The target is a diguanylate cyclase from Pseudomonadota, and the sequence shown may be one domain of it.

Target sequence: MPVWAALNAVRDGSARITHYIATWFDISARKADEQRISHLAQHDVRTDLPNRALCVERLRLALQQADRHKRRLAVLFIDLDRFKNINDSLGHHIGDAVLRSVSSQLQRGVRSGDTVSRMGGDEFVVILNQP

Starting nanobody, numbered like the target sequentially from the first residue shown: QVQLQESGGGLVQAGGSLRLSCATSTHTSSRYLEAWFRQAPGKEREFVAVLDYIDGDTDYANSVKNRFTISRDNAKNTVYLQMNSLKPEDTAVYYCAAIRVIIPGIGFTITVNWGQGTQVTVSS

Here is the predicted structure of the unmutated complex.
Amino acid sequence: MPVWAALNAVRDGSARITHYIATWFDISARKADEQRISHLAQHDVRTDLPNRALCVERLRLALQQADRHKRRLAVLFIDLDRFKNINDSLGHHIGDAVLRSVSSQLQRGVRSGDTVSRMGGDEFVVILNQP
Amino acid sequence: QVQLQESGGGLVQAGGSLRLSCATSTHTSSRYLEAWFRQAPGKEREFVAVLDYIDGDTDYANSVKNRFTISRDNAKNTVYLQMNSLKPEDTAVYYCAAIRVIIPGIGFTITVNWGQGTQVTVSS
């Protein structure tokens, strides 16, 4: 259990230590908040896929690995045909469900080292490390 | 092409319950979202509920939340809408829809197939 603790000496009028006060806090909630904030900064709220920022970082790392091993990687840009029409005609509940369905289908189609991300709107990016 | 047929509509007193069924002509898979919409006289068609078959995720319009439940029987290729605590405001033609997300090579195509509708009338 993560805790923050402090121990303070209590002194009388002659500067003599009479006792100690120990205080501690459970910092589990603060650690959970820090992890949640980091996750929100790096992931798309609708699909929970990596967002643009995390995608760019994943691509930077993948390029370094590909260069080191003299290999190629593939980057796929994927647009959803008719997504705006679906959102406009059927509403945001259906639009969000479509985005989550696409996310699930893409994730099943790639390997554990690959990245599937959503850039926003109807755009997804897939990084394939070993095409 | 998926064909959809609704059933189970009818006349029911306020406070009552009704279960709608939507039979599909083929086995639906990871490529379908299944939804219910309704249209009351003189109003625009509105979203009621959606089910993602793969993850089992559901979502509901606020007006029906906690009263309606969407579910699926995979063995029968049938989607249900269980409607409890019905109100006169729930009176409408109810439509089921299958929303197909297809990956034809390098992109996604989204298609929607509609049923013909079933009337639900809630009397006070």

Everything reported here about binding, from the modelled structures to the outcomes, was computed, and none of it was measured.

The first design joined D52Q, I54W and D59S, all in CDR2, and its predicted affinity was about the same as that of the starting nanobody, which stayed the current lead. D52 had only grazed the target's S101, while Q52 lay against A97. I54 had made slight contact with R108; W54 covered R100, S101 and S104. S59 kept the hydrogen bond to the target's H93 but lost the broader contact that D59 made there. The added tryptophan surface brought no predicted gain, perhaps because the residues it covered are largely polar or charged.

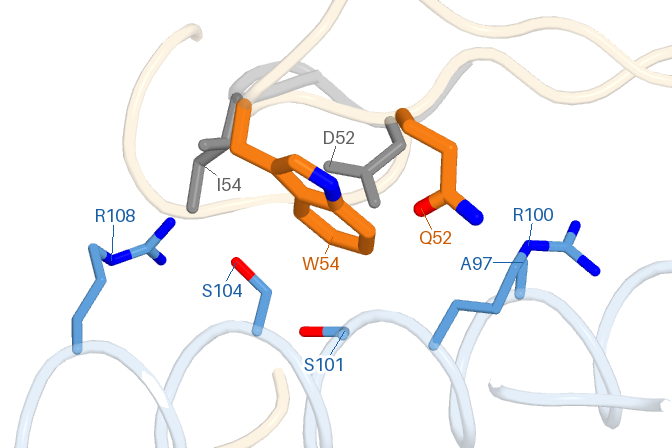
Close-up of I54W and D52Q near target residues A97, R100, S101, S104 and R108, with the old side chains in gray, the new ones in orange and the target in blue. These views use one predicted model apiece and draw its polar contacts as dashes; the discussion ignores those that don't recur across predictions.

The next design carried V50I and D55Y in CDR2 with V112L near the end of CDR3. Predicted affinity was lower, and the lead was unchanged. I50 sat against I94 and A97 of the target, just as V50 had. Y55 exchanged the salt bridge between D55 and R108 for a hydrogen bond to the same arginine, plus contact with S104. L112 rested on L90, which V112 had only grazed. Losing a charge pair with R108 may have contributed, but the three substitutions were not separated.

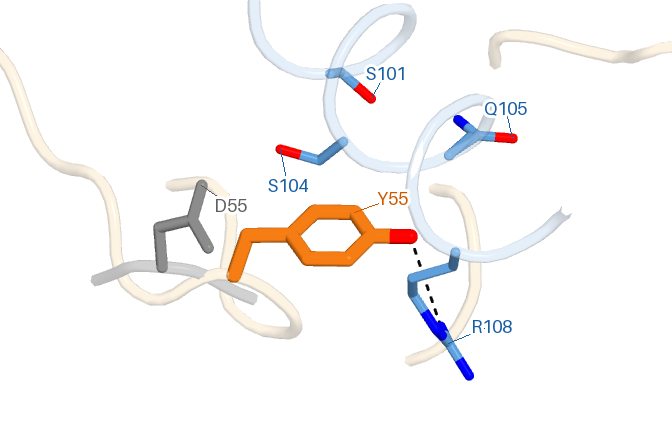
Close-up of D55Y near target residues S101, S104, Q105 and R108.

V50F and D59S in CDR2 were then combined with F108N in CDR3, a design expected to reduce affinity greatly; it was not carried forward. F50 kept the contacts with I94 and A97, and S59 kept the hydrogen bond to H93. The marked change was at 108, where the phenylalanine had been buried among the target's I78, L80, V102 and L106, and the asparagine only brushed D81. A small polar side chain is probably a poor replacement for an aromatic one in so greasy a pocket, though V50F may also have mattered.

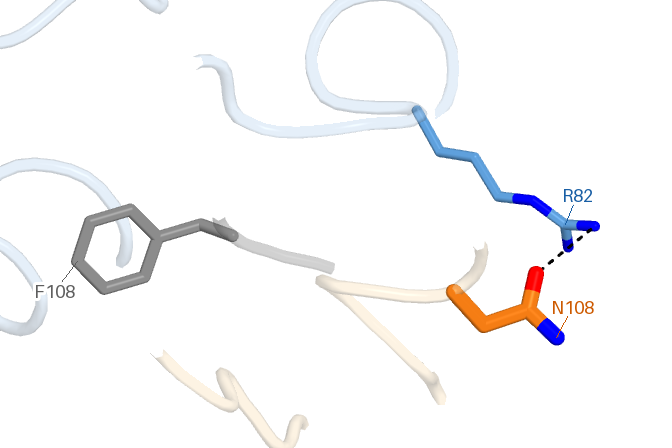
Close-up of F108N near target residue R82, with the old binder laid onto the new pose.

S30N in CDR1 was tested with D55S and D59A in CDR2, and predicted affinity was essentially unchanged, so the lead stood. Residue 30 made no steady contact in either form. S55 gave up the salt bridge to R108, and A59 gave up both the hydrogen bond and the packing against H93. Two polar contacts therefore vanished together at no predicted net cost, which suggests that neither was contributing much.

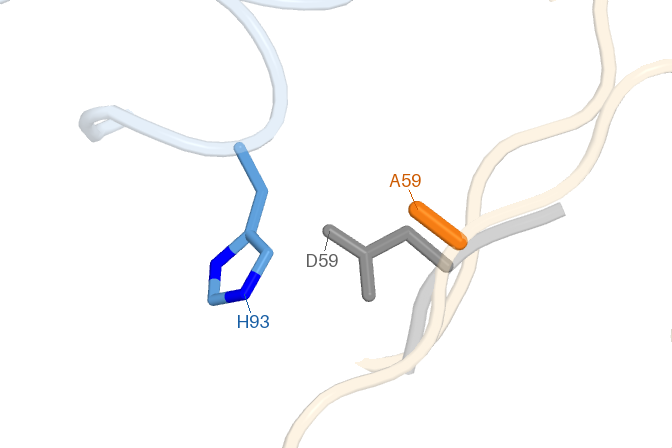
Close-up of D59A near target residue H93.

Three CDR3 substitutions came next: I99L, T109V and I110V. The design was predicted to bind less tightly than the current lead, which was kept. I99 had packed on the target's I94, whereas L99 made only light contact with L90 and I94. Position 109 touched nothing steadily before or after. V110 stayed on I86 and also reached V98. The weakened contact at 99 is the likeliest cause, since leucine carries its bulk differently from isoleucine, but the design does not prove it.

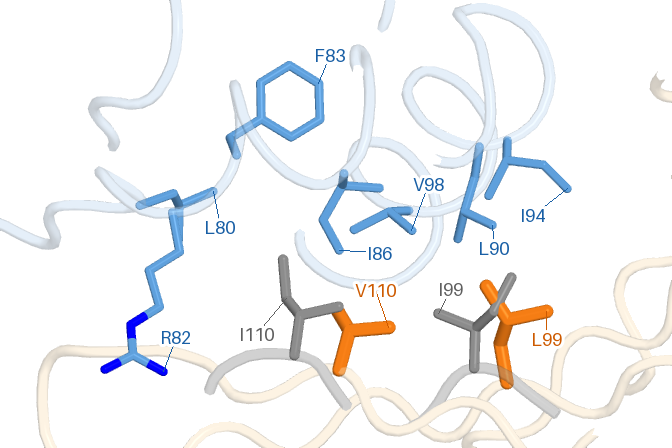
Close-up of I110V and I99L near target residues L80, R82, F83, I86, L90, I94 and V98.

A35L in CDR1 was joined to I54P and D59K in CDR2. Predicted affinity was far lower, and the lead remained in place. The model did not settle on a trustworthy arrangement, so the new contacts cannot be read. In the lead, A35 grazed I94, I54 grazed R108, and D59 both hydrogen-bonded to and packed on H93. Any of the three changes could be responsible; one possibility is that the larger leucine at 35 crowded its surroundings.

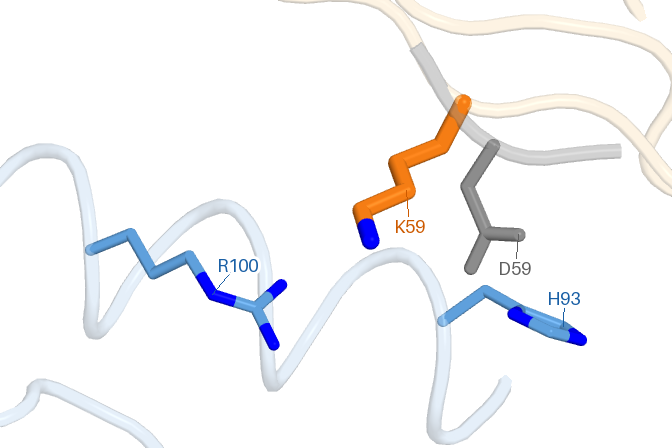
Close-up of D59K near target residues H93 and R100.

Another design paired S30T and L33R in CDR1 with T109I in CDR3, and it too was expected to reduce affinity greatly, leaving the lead as it was. Again no reliable pose emerged. L33 had packed on the target's A97 and V98, while residues 30 and 109 had made no steady contact. Placing a positive charge against two nonpolar side chains is a plausible reason for the loss.

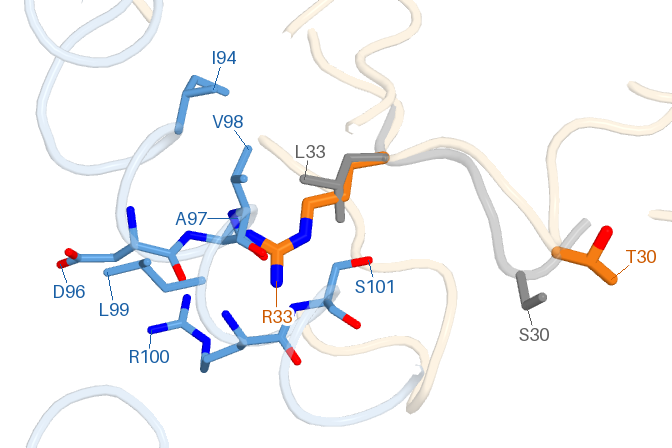
Close-up of L33R and S30T near target residues I94, D96, A97, V98, L99, R100 and S101, with the variant laid onto the earlier design's pose.

Y53W in CDR2 was combined with I103N and G107K in CDR3. Predicted affinity was higher, and this design became the current lead, carrying W53, N103 and K107 forward. Residue 53 had no steady contact in either form, and N103 lost the packing of I103 on Q105. K107, where glycine had touched nothing, lay against the target's D81. Nearby, the backbone of F108 gained a hydrogen bond with the backbone of D79, and V112 now packed on L90. A positive charge beside acidic residues probably helped, though the substitutions were not tested apart.

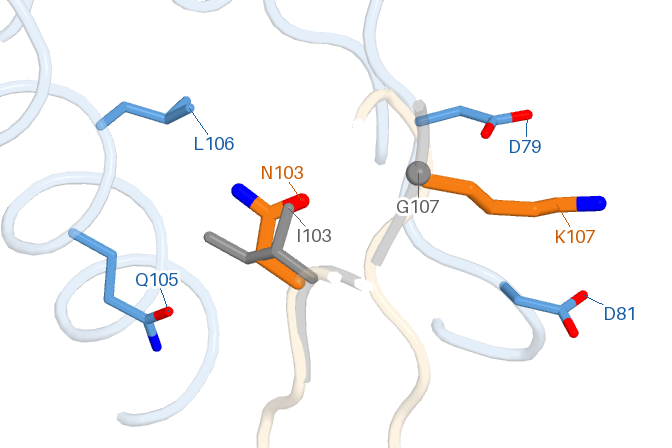
Close-up of G107K and I103N near target residues D79, D81, Q105 and L106.

On that background, T28L in CDR1 was added with I106N and I110V in CDR3. The design was expected to enhance affinity and replaced the lead, so L28, N106 and V110 were retained. Its listed contacts do not explain the gain. Residue 28 touched nothing steadily, and residue 106 only skimmed F77, I78 and D79 in both forms. V110 kept I86 and V98 but let go of F83, and V112 no longer packed on L90.

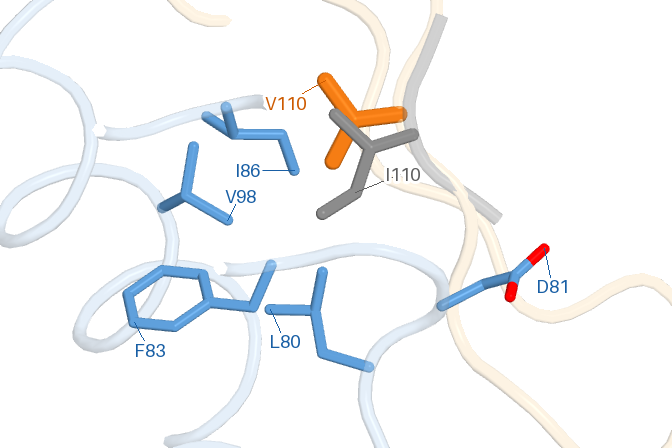
Close-up of I110V near target residues L80, D81, F83, I86 and V98.

E34M in CDR1 was then joined to N103L and P104R in CDR3, and predicted affinity rose again. M34, L103 and R104 entered the current lead. None of the three made a new steady contact: residues 34 and 104 had none, and residue 103 still only skimmed I78. The visible change was at K107, which stopped packing on D79 and D81 and formed a salt bridge with D79. That charge pair may account for part of the improvement, as an indirect effect.

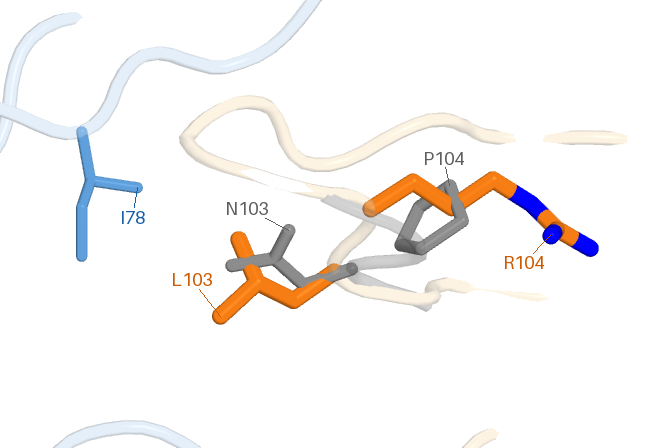
Close-up of N103L and P104R near target residue I78.

R31N in CDR1, with N106L and K107S in CDR3, left predicted affinity about level with the lead, which was not replaced. N31 grazed Q105 as R31 had. L106 preserved the backbone-to-backbone hydrogen bond with D79, and S107 offered D79 a hydrogen bond in place of the salt bridge. A polar partner for D79 may be enough here, even without the charge.

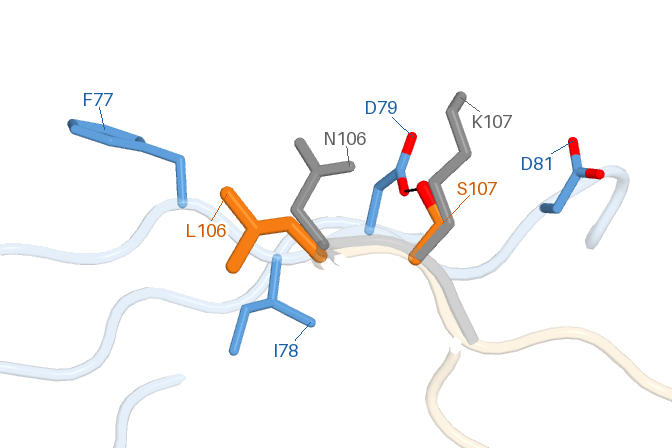
Close-up of N106L and K107S near target residues F77, I78, D79 and D81.

L33M in CDR1 was tried with F108Q and T109R in CDR3. This design had a far lower predicted affinity, and the lead was kept. M33 still packed on A97 and V98. Q108 held L80 and hydrogen-bonded to the backbone of D81, but lost the phenylalanine's contacts with I78, V102, Q105 and L106 and its backbone hydrogen bonds with D79 and D81. L103 moved onto V102 and L106 without rescuing the prediction. As with F108N earlier, a polar side chain probably suits this nonpolar pocket badly.

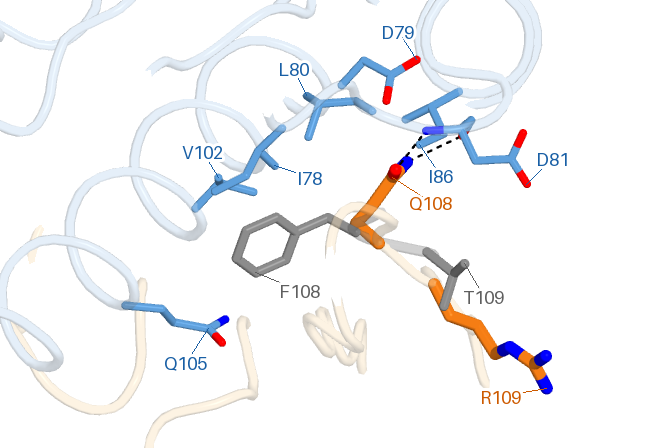
Close-up of F108Q and T109R near target residues I78, D79, L80, D81, I86, V102 and Q105.

D55N in CDR2 was combined with I102T and N106L in CDR3, and the prediction was a near tie, so nothing was carried forward. In the lead, D55 only grazed S104, and N55 lost even that. Residue 102 made no steady contact either way. L106 added packing on L76 and I78 while keeping its backbone hydrogen bond with D79, and K107 also packed on D81. The extra nonpolar contact brought no visible benefit, perhaps because it lies at the edge of the interface.

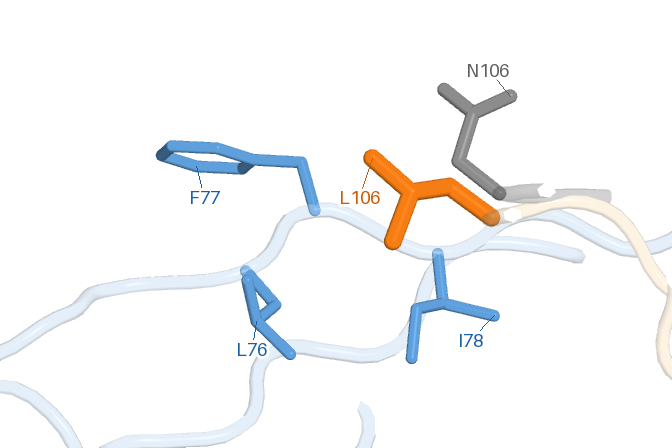
Close-up of N106L near target residues L76, F77 and I78.

D55Y and D59Y in CDR2 accompanied N106M in CDR3, again with no real change in predicted affinity and no change of lead. Y55 packed on S104 and hydrogen-bonded to R108. Y59 left H93 and packed on R100 instead. M106 gained I78 and kept the backbone bond with D79, while K107 packed on D79 and D81. Contacts gained and lost may simply have offset one another.

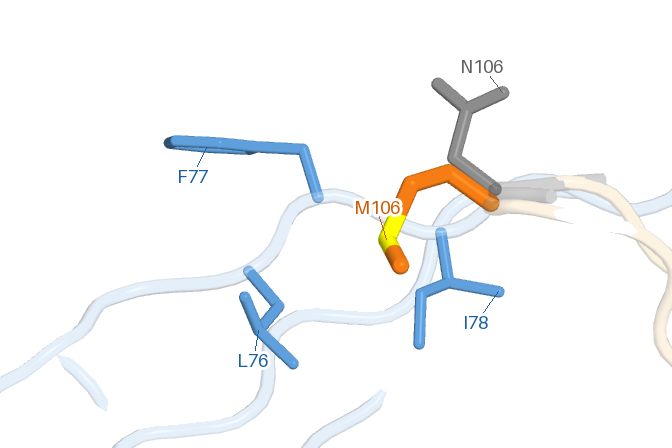
Close-up of N106M near target residues L76, F77 and I78.

D55E in CDR2 was joined to F108N and V110I in CDR3, and the design was expected to reduce affinity; the lead held. E55 made a salt bridge with R108 and a hydrogen bond to S104, and I110 spread over L80, F83, I86 and V98. N108, however, kept only L80 from the aromatic contacts, along with hydrogen bonds to D79 and D81. K107 lost its salt bridge with D79, and N106 its backbone bond there. The missing aromatic bulk at 108 probably outweighed the gains elsewhere.

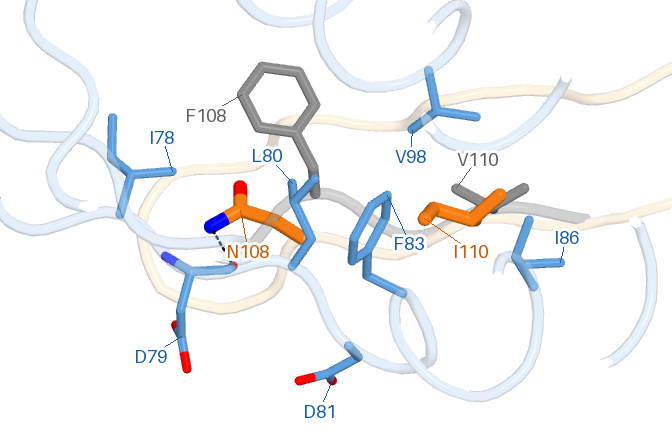
Close-up of F108N and V110I near target residues I78, D79, L80, D81, F83, I86 and V98.

R31L in CDR1 was tested with K107G and T109P in CDR3. Predicted affinity was far lower, and the lead was unchanged. L31 grazed Q105 as before, and P109 grazed D81 as T109 had. G107, with no side chain to offer, replaced the salt bridge to D79 with slight contact. That loss is a reasonable explanation, but proline's rigidity at 109 could also have contributed.

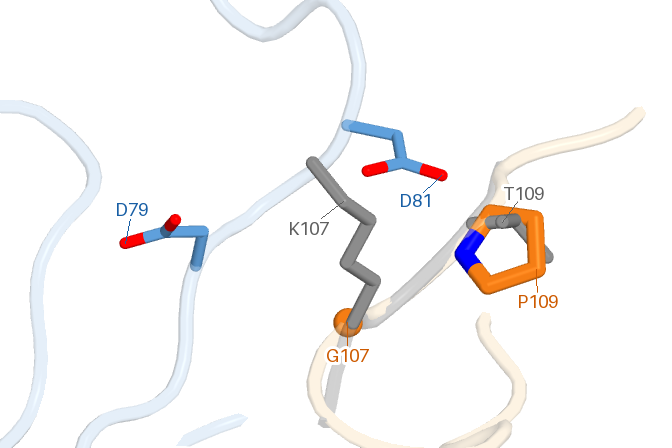
Close-up of K107G and T109P near target residues D79 and D81.

The overall best was therefore the design that had added E34M, N103L and P104R. It differs from the starting nanobody by T28L, E34M, Y53W, I103L, P104R, I106N, G107K and I110V, and its predicted affinity is far higher.

Final nanobody: QVQLQESGGGLVQAGGSLRLSCATSTHLSSRYLMAWFRQAPGKEREFVAVLDWIDGDTDYANSVKNRFTISRDNAKNTVYLQMNSLKPEDTAVYYCAAIRVILRGNKFTVTVNWGQGTQVTVSS

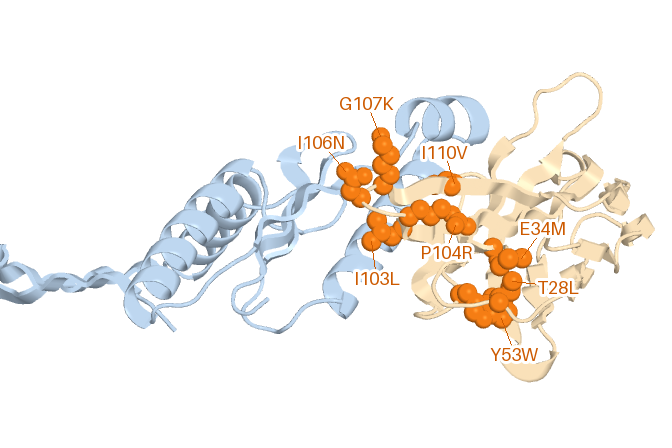
The whole final complex, with the target in pale blue, the binder in pale orange and the side chains that differ from the start as orange spheres.

The predictions favor a binder that lays a nonpolar face on the target's helices and places a polar or positive group beside D79. F108 is the clearest anchor: every design that replaced it with asparagine or glutamine fared worse, so this pocket of I78, L80, V102 and L106 appears to want a large aromatic side chain. L33, V50 and I99 supply nonpolar contact with A97, V98 and I94. Arginine at 33 is best avoided, and the changes tried at 50 and 99 appeared only in losing combinations, so their own effects remain uncertain. Valine at 110 is acceptable against I86, having appeared in both a better and a worse design. At 107, lysine or serine can serve D79, while glycine is a risk. Position 106 tolerated asparagine, leucine and methionine, all of which kept the backbone bond to D79. Positions 55 and 59 look forgiving, since their contacts with R108 and H93 could be lost without a predicted penalty, so added contacts there are a weak reason to choose a substitution.